Interviewer: How does a nanobody grip a surface where greasy side chains lie among charged ones?

Designer: That is the problem posed by this barstar family protein from Actinomycetes. Its site combines helices bearing leucine, phenylalanine and glutamates with a loop containing tryptophan, aspartate and arginines. All structures and outcomes here are computed, not measured.

Interviewer: The target sequence is: MWWRERQSEPNSWARCSSQGREFWLNWAREGTNPYGPDPEPGTTYHLDGRHVTDVPAFHCALGEAVNGPGGYFGHDLSAVVDCLRGGYGAEPPFTLVWHDADVARVARTCLGVTPWRDRRPPTFEELLAFLAENGVDVRIA

The starting nanobody is: QLQLVESGGGLVQAGGSMRLSCAASRNIKYYYIGWHRQAPGKQRELVAKIFLELAEYADSVKGRFTISRDNTKNTVYLQMNSLKVEDTAVYYCAARYISGDEEYWGQGTQVTVSS

Predicted structure:
């Protein structure tokens, strides 16, 4: 559905499974044409956390927070590190207001225990630590 | 590609203290780093892990062991206090990149706690 329509509204990925959200991220990466100049440092972005129930959802929401509906800002944390170096819509330092963050805080796929032996998504606290380390001031709203 | 080398093991009296070091061959900023141990005849178990400033511990070592890191030296430490005979094991340092699946392991260092 979303892959066949222009994205004028946010959260089209929210109705998708985790795999569908991964396809959405790939579409967003390929469909987002040349990156424009980043806004000035200190810009505030708003992440809609209402649907952030897994790691792909975090990336979908982050991409739309930075670059609008259908926007892209990394499909995994390695890609986010690359985006944070500039040229992808935002450059640290900046503020990220995370609305409805309790959804991610209690979501099993974002907030699960990270056992050493098995691959697991980062916890909510690990995501916050990662963002802070990279110059993103996260404010919970 | 990431190499890990443990050091600091040896013999110590019960109640004593010991500090293990894990030196990494490159920057470890975005790695999960953990200490595991394997006693004779037992399965290897996670003892402590660290990611950035977030540390977690096995219940059996909480309050006695402290994991820390020095990113300028690419080194992770395990401070072990109030050692017990049951802490006797080979201790392994292990690492995994935050978005990667590959685990890197050191060769281990022996810790022996005598009563």
């Amino acid at each position: 559905m979303w892959w066949r329509e222009r994205q004028s509204e946010p959260n089209s990925w929210a109705r998708c499974s985790s795999q569908g959200r991964e396809f959405w991220l790939n579409w967003a990466r390929e469909g987002t044409n040349p990156y424009g100049p980043d806004p000035e440092p200190g810009t505030t972005y708003h992440l809609d956390g209402r649907h952030v129930t897994d790691v792909p959802a975090f990336h979908c929401a982050l991409g739309e927070a930075v670059n609008g509906p259908g926007g892209y800002f990394g499909h995994d944390l390695s890609a986010v590190v690359d985006c944070l170096r500039g040229g992808y819509g935002a450059e640290p330092p900046f503020t990220l207001v995370w609305h409805d963050a309790d959804v991610a805080r209690v979501a099993r796929t974002c907030l699960g225990v990270t056992p050493w032996r098995d691959r697991r998504p980062p916890t909510f606290e690990e995501l916050l630590a990662f963002l802070a380390e990279n110059g993103v001031d996260v404010r919970i709203a | 590609q990431l190499q890990l080398v443990e050091s600091g093991g040896g013999l110590v009296q019960a109640g004593g203290s010991m500090r293990l070091s894990c030196a990494a061959s490159r920057n470890i900023k975005y790695y999960y780093i953990g200490w595991h141990r394997q006693a004779p005849g037992k399965q290897r178990e996670l003892v402590a892990k660290i990611f950035l400033e977030l540390a977690e511990y096995a219940d059996s070592v909480k309050g006695r062991f402290t994991i820390s890191r020095d990113n300028t030296k690419n080194t992770v430490y395990l401070q072990m206090n109030s050692l017990k005979v049951e802490d006797t094991a080979v201790y392994y340092c292990a690492a995994r990149y935050i978005s990667g699946d590959e685990e890197y392991w050191g060769q281990g260092t022996q810790v022996t706690v005598s009563s």

Numbering runs sequentially along each chain, without an antibody scheme, and every mutation is in the binder. Do Y32F in CDR1 and R96E in CDR3 strengthen or weaken the complex?

Designer: They weaken it, in the prediction, so the starting design stays. Tyr32 hydrogen-bonds to target Glu126, which phenylalanine cannot do, while Arg96 only grazes the target's loop. The variant has no reliable pose, and neither mutation can be blamed alone.

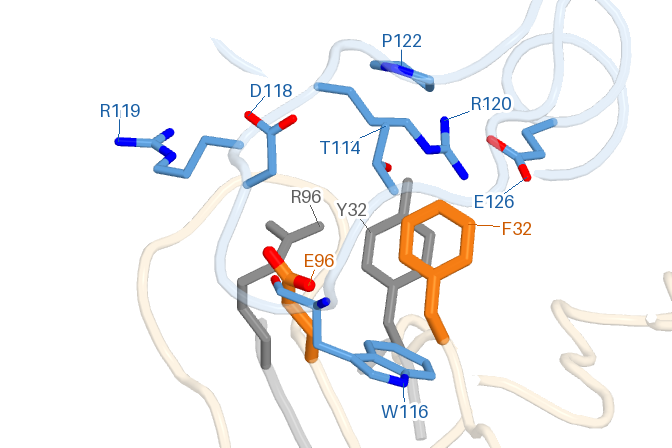
Y32F and R96E near target Trp116, Arg120 and Glu126, with old side chains gray, new ones orange and target residues blue. Here and below, any dashes link polar atoms that lie close in one sampled model; the text goes by what most predictions agree on, which may be fewer bonds.

Interviewer: Does S99D in CDR3 leave the target bound more firmly?

Designer: Yes, more firmly, as modelled, and it is kept. Ser99 hardly meets the target, whereas Asp99 rests against target Leu77 and hydrogen-bonds to its backbone. Binder Ile98 also gains target Pro122. These contacts seem to outweigh repulsion from nearby target Asp76.

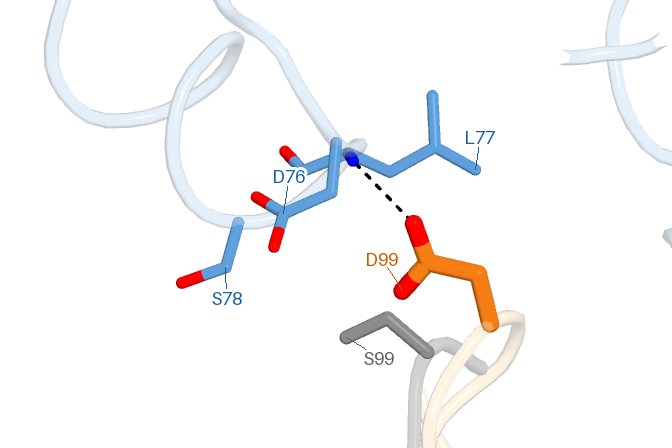
S99D beside target Asp76, Leu77 and Ser78.

Interviewer: How does Y30T in CDR1 with F51N in CDR2 compare with the best design so far?

Designer: It falls far short in predicted affinity. Tyr30 lies against target Phe130 and Glu133 and hydrogen-bonds to Asn134, while binder Phe51 covers target Glu126. Small polar replacements probably cannot cover this helix as rings do, though their placement is uncertain.

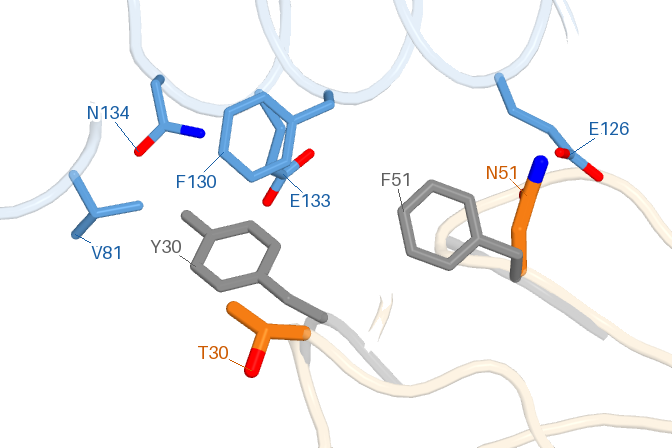
Y30T and F51N, laid onto the earlier pose, near target Glu126, Phe130 and Asn134.

Interviewer: Gain, loss or no change from R96L with D99S?

Designer: A predicted loss. Leu96 picks up contact with target Trp116, but Ser99 gives up the backbone bond to target Leu77, and binder Ile98 leaves target Pro122. Either mutation could be responsible.

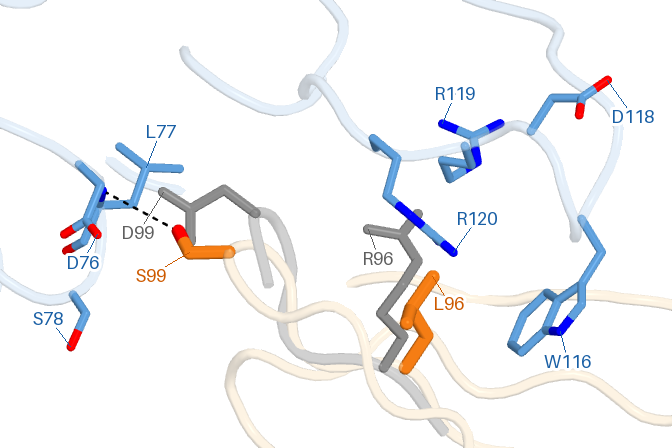
R96L and D99S near target Leu77 and Trp116.

Interviewer: With D101T in CDR3, does the binder still hold on as well?

Designer: No, it is predicted to hold less well. Asp101 sits against target Arg119, with which it forms a salt bridge in the starting design. Neutral threonine plausibly forfeits that attraction, although the variant cannot be placed confidently.

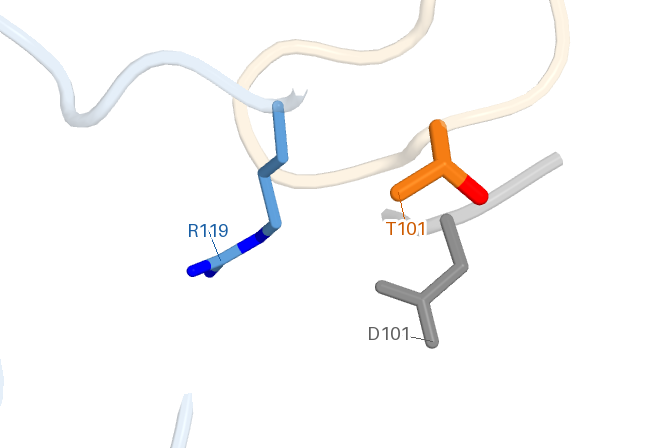
D101T beside target Arg119.

Interviewer: Does E53K in CDR2, together with D99S, give better affinity?

Designer: No, about equal computed affinity, so Glu53 and Asp99 stay. Position 53 makes no lasting target contact either way. Ser99 again loses target Leu77, while binder Leu52 gains target Phe130. That packing, or the more positive charge facing an acidic helix, might compensate.

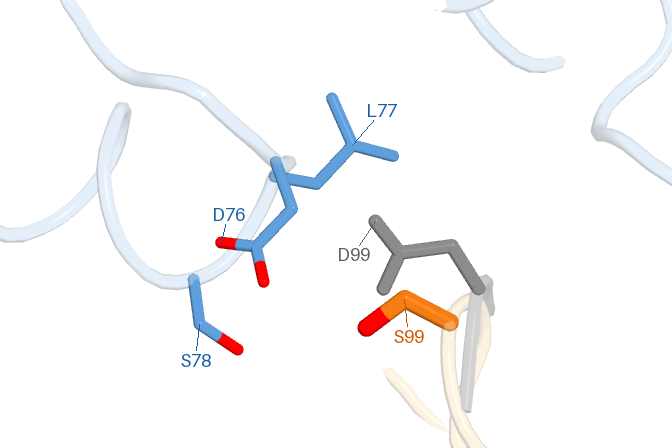
D99S beside target Asp76, Leu77 and Ser78.

Interviewer: Does L54H in CDR2 strengthen or weaken the complex?

Designer: It weakens the modelled complex. Leu54 leans on target Glu126, whose side chain has a hydrocarbon stem as well as a charged tip. A flat, polar histidine may fit there less well, but no dependable pose confirms it.

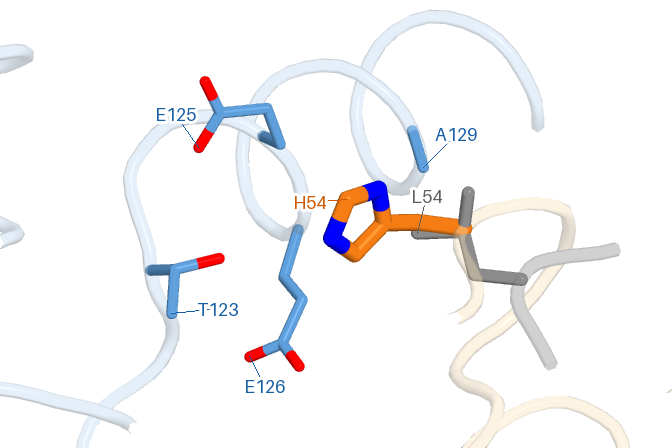
L54H near target Glu125, Glu126 and Ala129.

Interviewer: Does L52R, also in CDR2, leave the target bound more firmly?

Designer: No, far less firmly, by prediction. Leu52 nestles against target Ala129 and Glu133. Arginine looks like a partner for that glutamate, yet the variant finds no convincing pose. This spot probably needs compact, nonpolar packing more than an opposite charge.

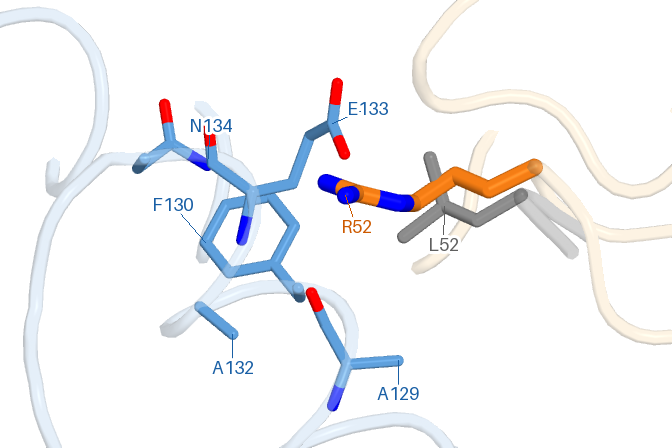
L52R, laid onto the earlier pose, near target Ala129, Phe130 and Glu133.

Interviewer: How does I33V in CDR1 with E103H in CDR3 compare with the best design so far?

Designer: It outperforms it in predicted affinity, and both mutations carry forward. Glu103 only brushes target Arg117, whereas His103 touches and hydrogen-bonds to target Asp118. Val33 loses isoleucine's faint contact with target Trp116. Replacing an acid with a hydrogen-bond donor near an aspartate seems the likelier cause, but it is not isolated.

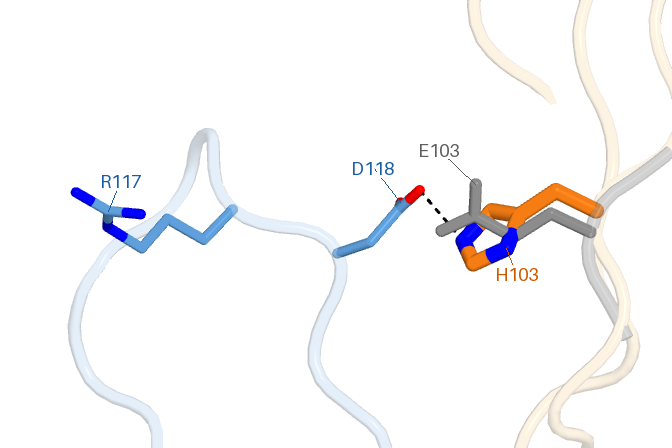
E103H beside target Arg117 and Asp118.

Interviewer: Gain, loss or no change from Y32N with L54Q?

Designer: A large predicted loss. Tyr32 hydrogen-bonds to target Glu126, and binder Leu54 lies across target Glu125 and Glu126. Swapping both for polar amides may strip the packing from that end of the helix, though the resulting pose is uncertain.

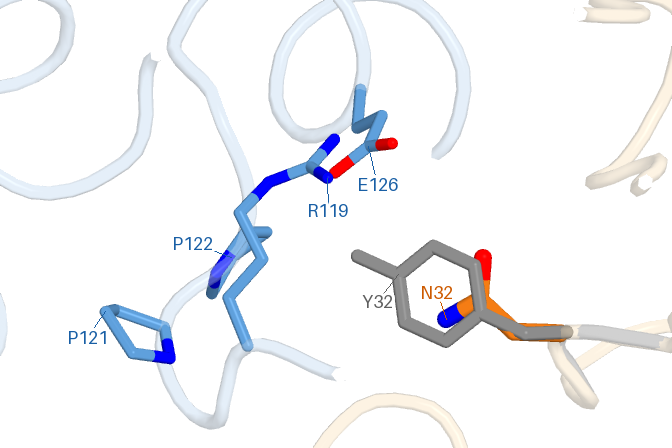
Y32N, laid onto the earlier pose, near target Pro122 and Glu126.

Interviewer: With Y32N alone, does the binder hold on as well as before?

Designer: No, it is expected to hold less well. Asn32 only skims target Glu126, apparently too short to keep tyrosine's hydrogen bond, and binder Ile98 loses target Phe130. The drop is smaller than in the previous round, suggesting that L54Q adds harm there.

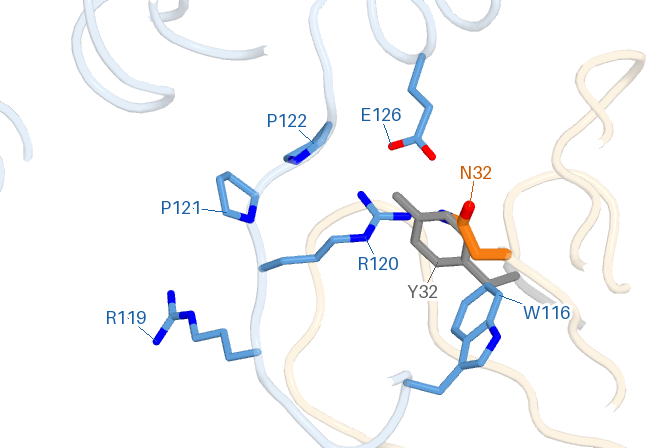
Y32N near target Arg120 and Glu126.

Interviewer: Do Y30F and R96W give better affinity?

Designer: Yes, better predicted affinity, and both are kept. Phe30 loses the hydrogen bond to target Asn134 but still covers Phe130 and Glu133. Where Arg96 scarcely reaches the loop, Trp96 presses on target Asp118 and hydrogen-bonds to its backbone. Further backbone bonds link binder Leu46 to target Trp116 and binder Lys49 to target Arg117. The loop appears better anchored, although the credit belongs to the pair.

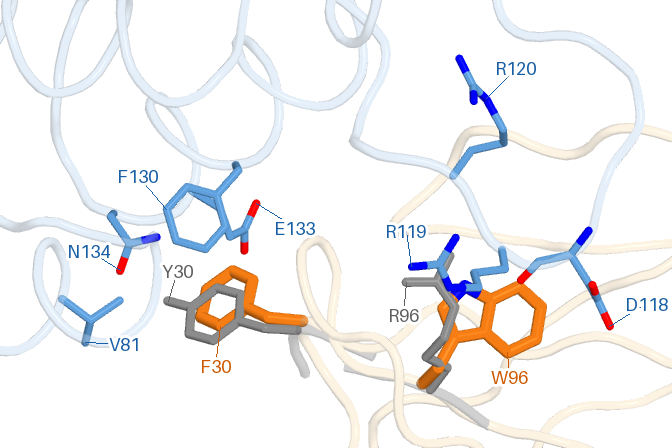
Y30F and R96W near target Asp118, Phe130 and Glu133.

Interviewer: Does Y32F, with Y57R in CDR2, strengthen or weaken the complex?

Designer: It weakens it greatly, as computed. Phe32 still touches target Glu126 but lacks the hydrogen bond. Position 57 merely grazes target Trp116 before and after. That points toward the missing hydroxyl, without clearing Arg57.

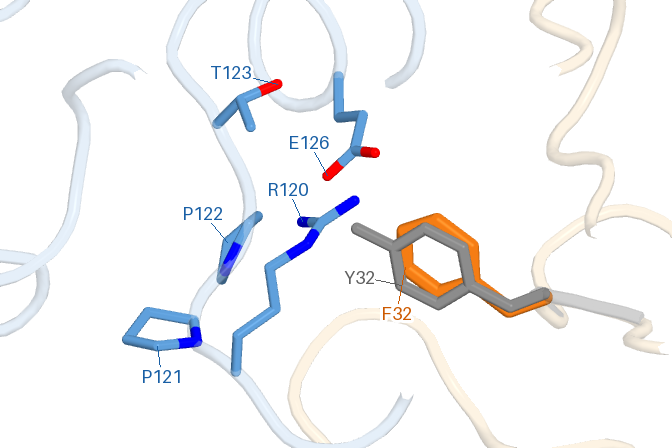
Y32F near target Pro122 and Glu126.

Interviewer: Do W96F and H103E leave the target bound more firmly?

Designer: No, less firmly in the model. Trp96 and His103 both hydrogen-bond to the backbone of target Asp118, and neither replacement has a side-chain donor. Phe96 meets target Trp116 and Glu103 stays against target Arg119, but those bonds vanish, along with the ones from binder Leu46 and Lys49.

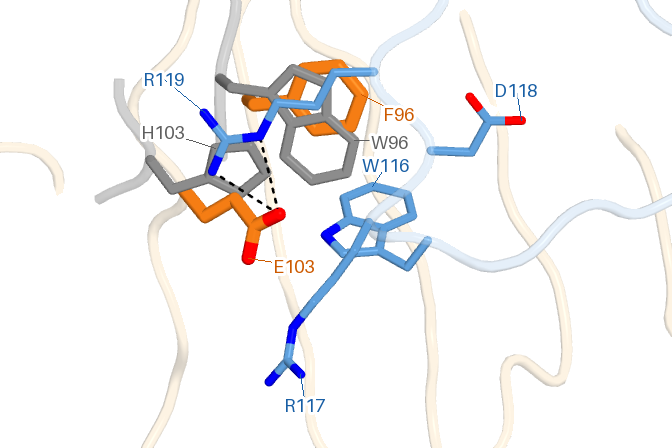
W96F and H103E near target Trp116, Asp118 and Arg119.

Interviewer: How does W96E compare with the best design so far?

Designer: It falls short in predicted affinity. Glu96 forms a salt bridge with target Arg119 but loses Asp118, and binder Leu46 and Lys49 again lose their bonds to the loop. The charge pair seems a poor trade for tryptophan's packing and that network.

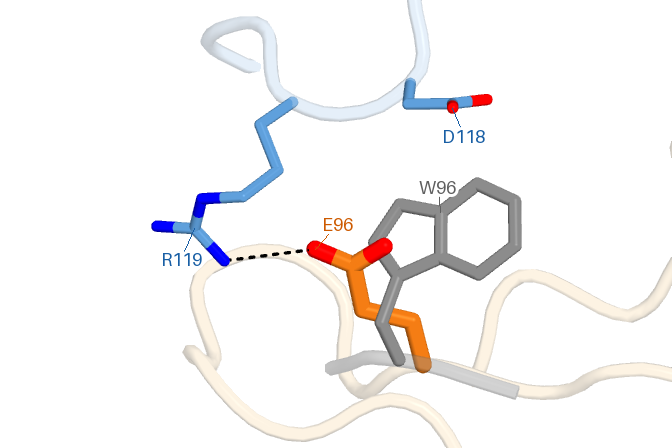
W96E beside target Asp118 and Arg119.

Interviewer: Gain, loss or no change from F30I with F51I?

Designer: A large computed loss, with no trustworthy pose. Both rings contact target Phe130, with Phe30 also on target Glu133 and Phe51 on target Glu126. Isoleucine is hydrophobic too, so ring shape or reach probably matters in at least one position.

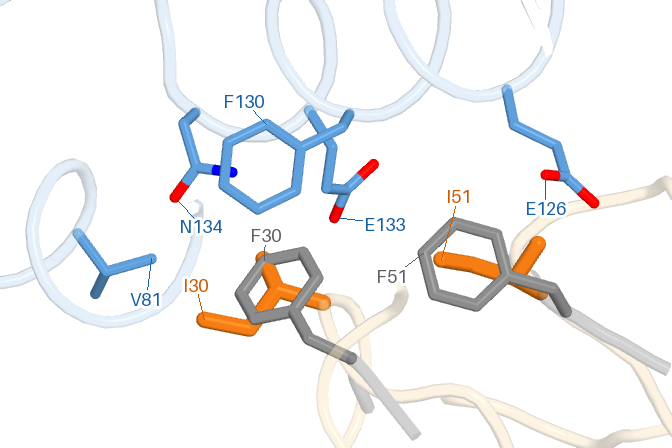
F30I and F51I near target Glu126, Phe130 and Glu133.

Interviewer: Which design is best overall?

Designer: The one carrying Y30F, I33V, R96W, S99D and E103H. It is predicted to bind far better than the start, with moderate confidence in its interface.

Its sequence is: QLQLVESGGGLVQAGGSMRLSCAASRNIKFYYVGWHRQAPGKQRELVAKIFLELAEYADSVKGRFTISRDNTKNTVYLQMNSLKVEDTAVYYCAAWYIDGDEHYWGQGTQVTVSS

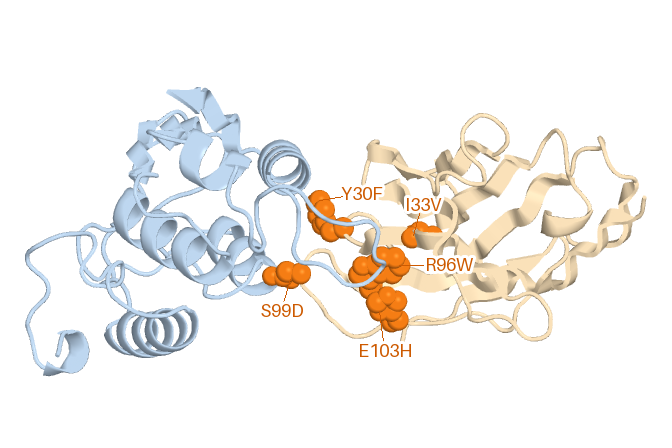
The final complex, with the target pale blue, the binder pale orange and the changed side chains as orange spheres.

Interviewer: What does this target want from a binder?

Designer: Along the target's acidic helix, the predictions favor aromatic rings at binder positions 30 and 51, leucines at 52 and 54, and Tyr32 hydrogen-bonding to target Glu126. At the target's loop, they favor ring donors, Trp96 and His103, reaching the backbone of target Asp118, supported by binder Leu46 and Lys49. Binder Ile98 and Asp99 cover target Leu77, although Ser99 is tolerated alongside Lys53, and aspartate is preferred to threonine at binder position 101.

They disfavor shrinking the rings, making the leucines polar, and trading close packing for an opposite charge. Several of these preferences rest on paired mutations, so they are less certain for each position alone.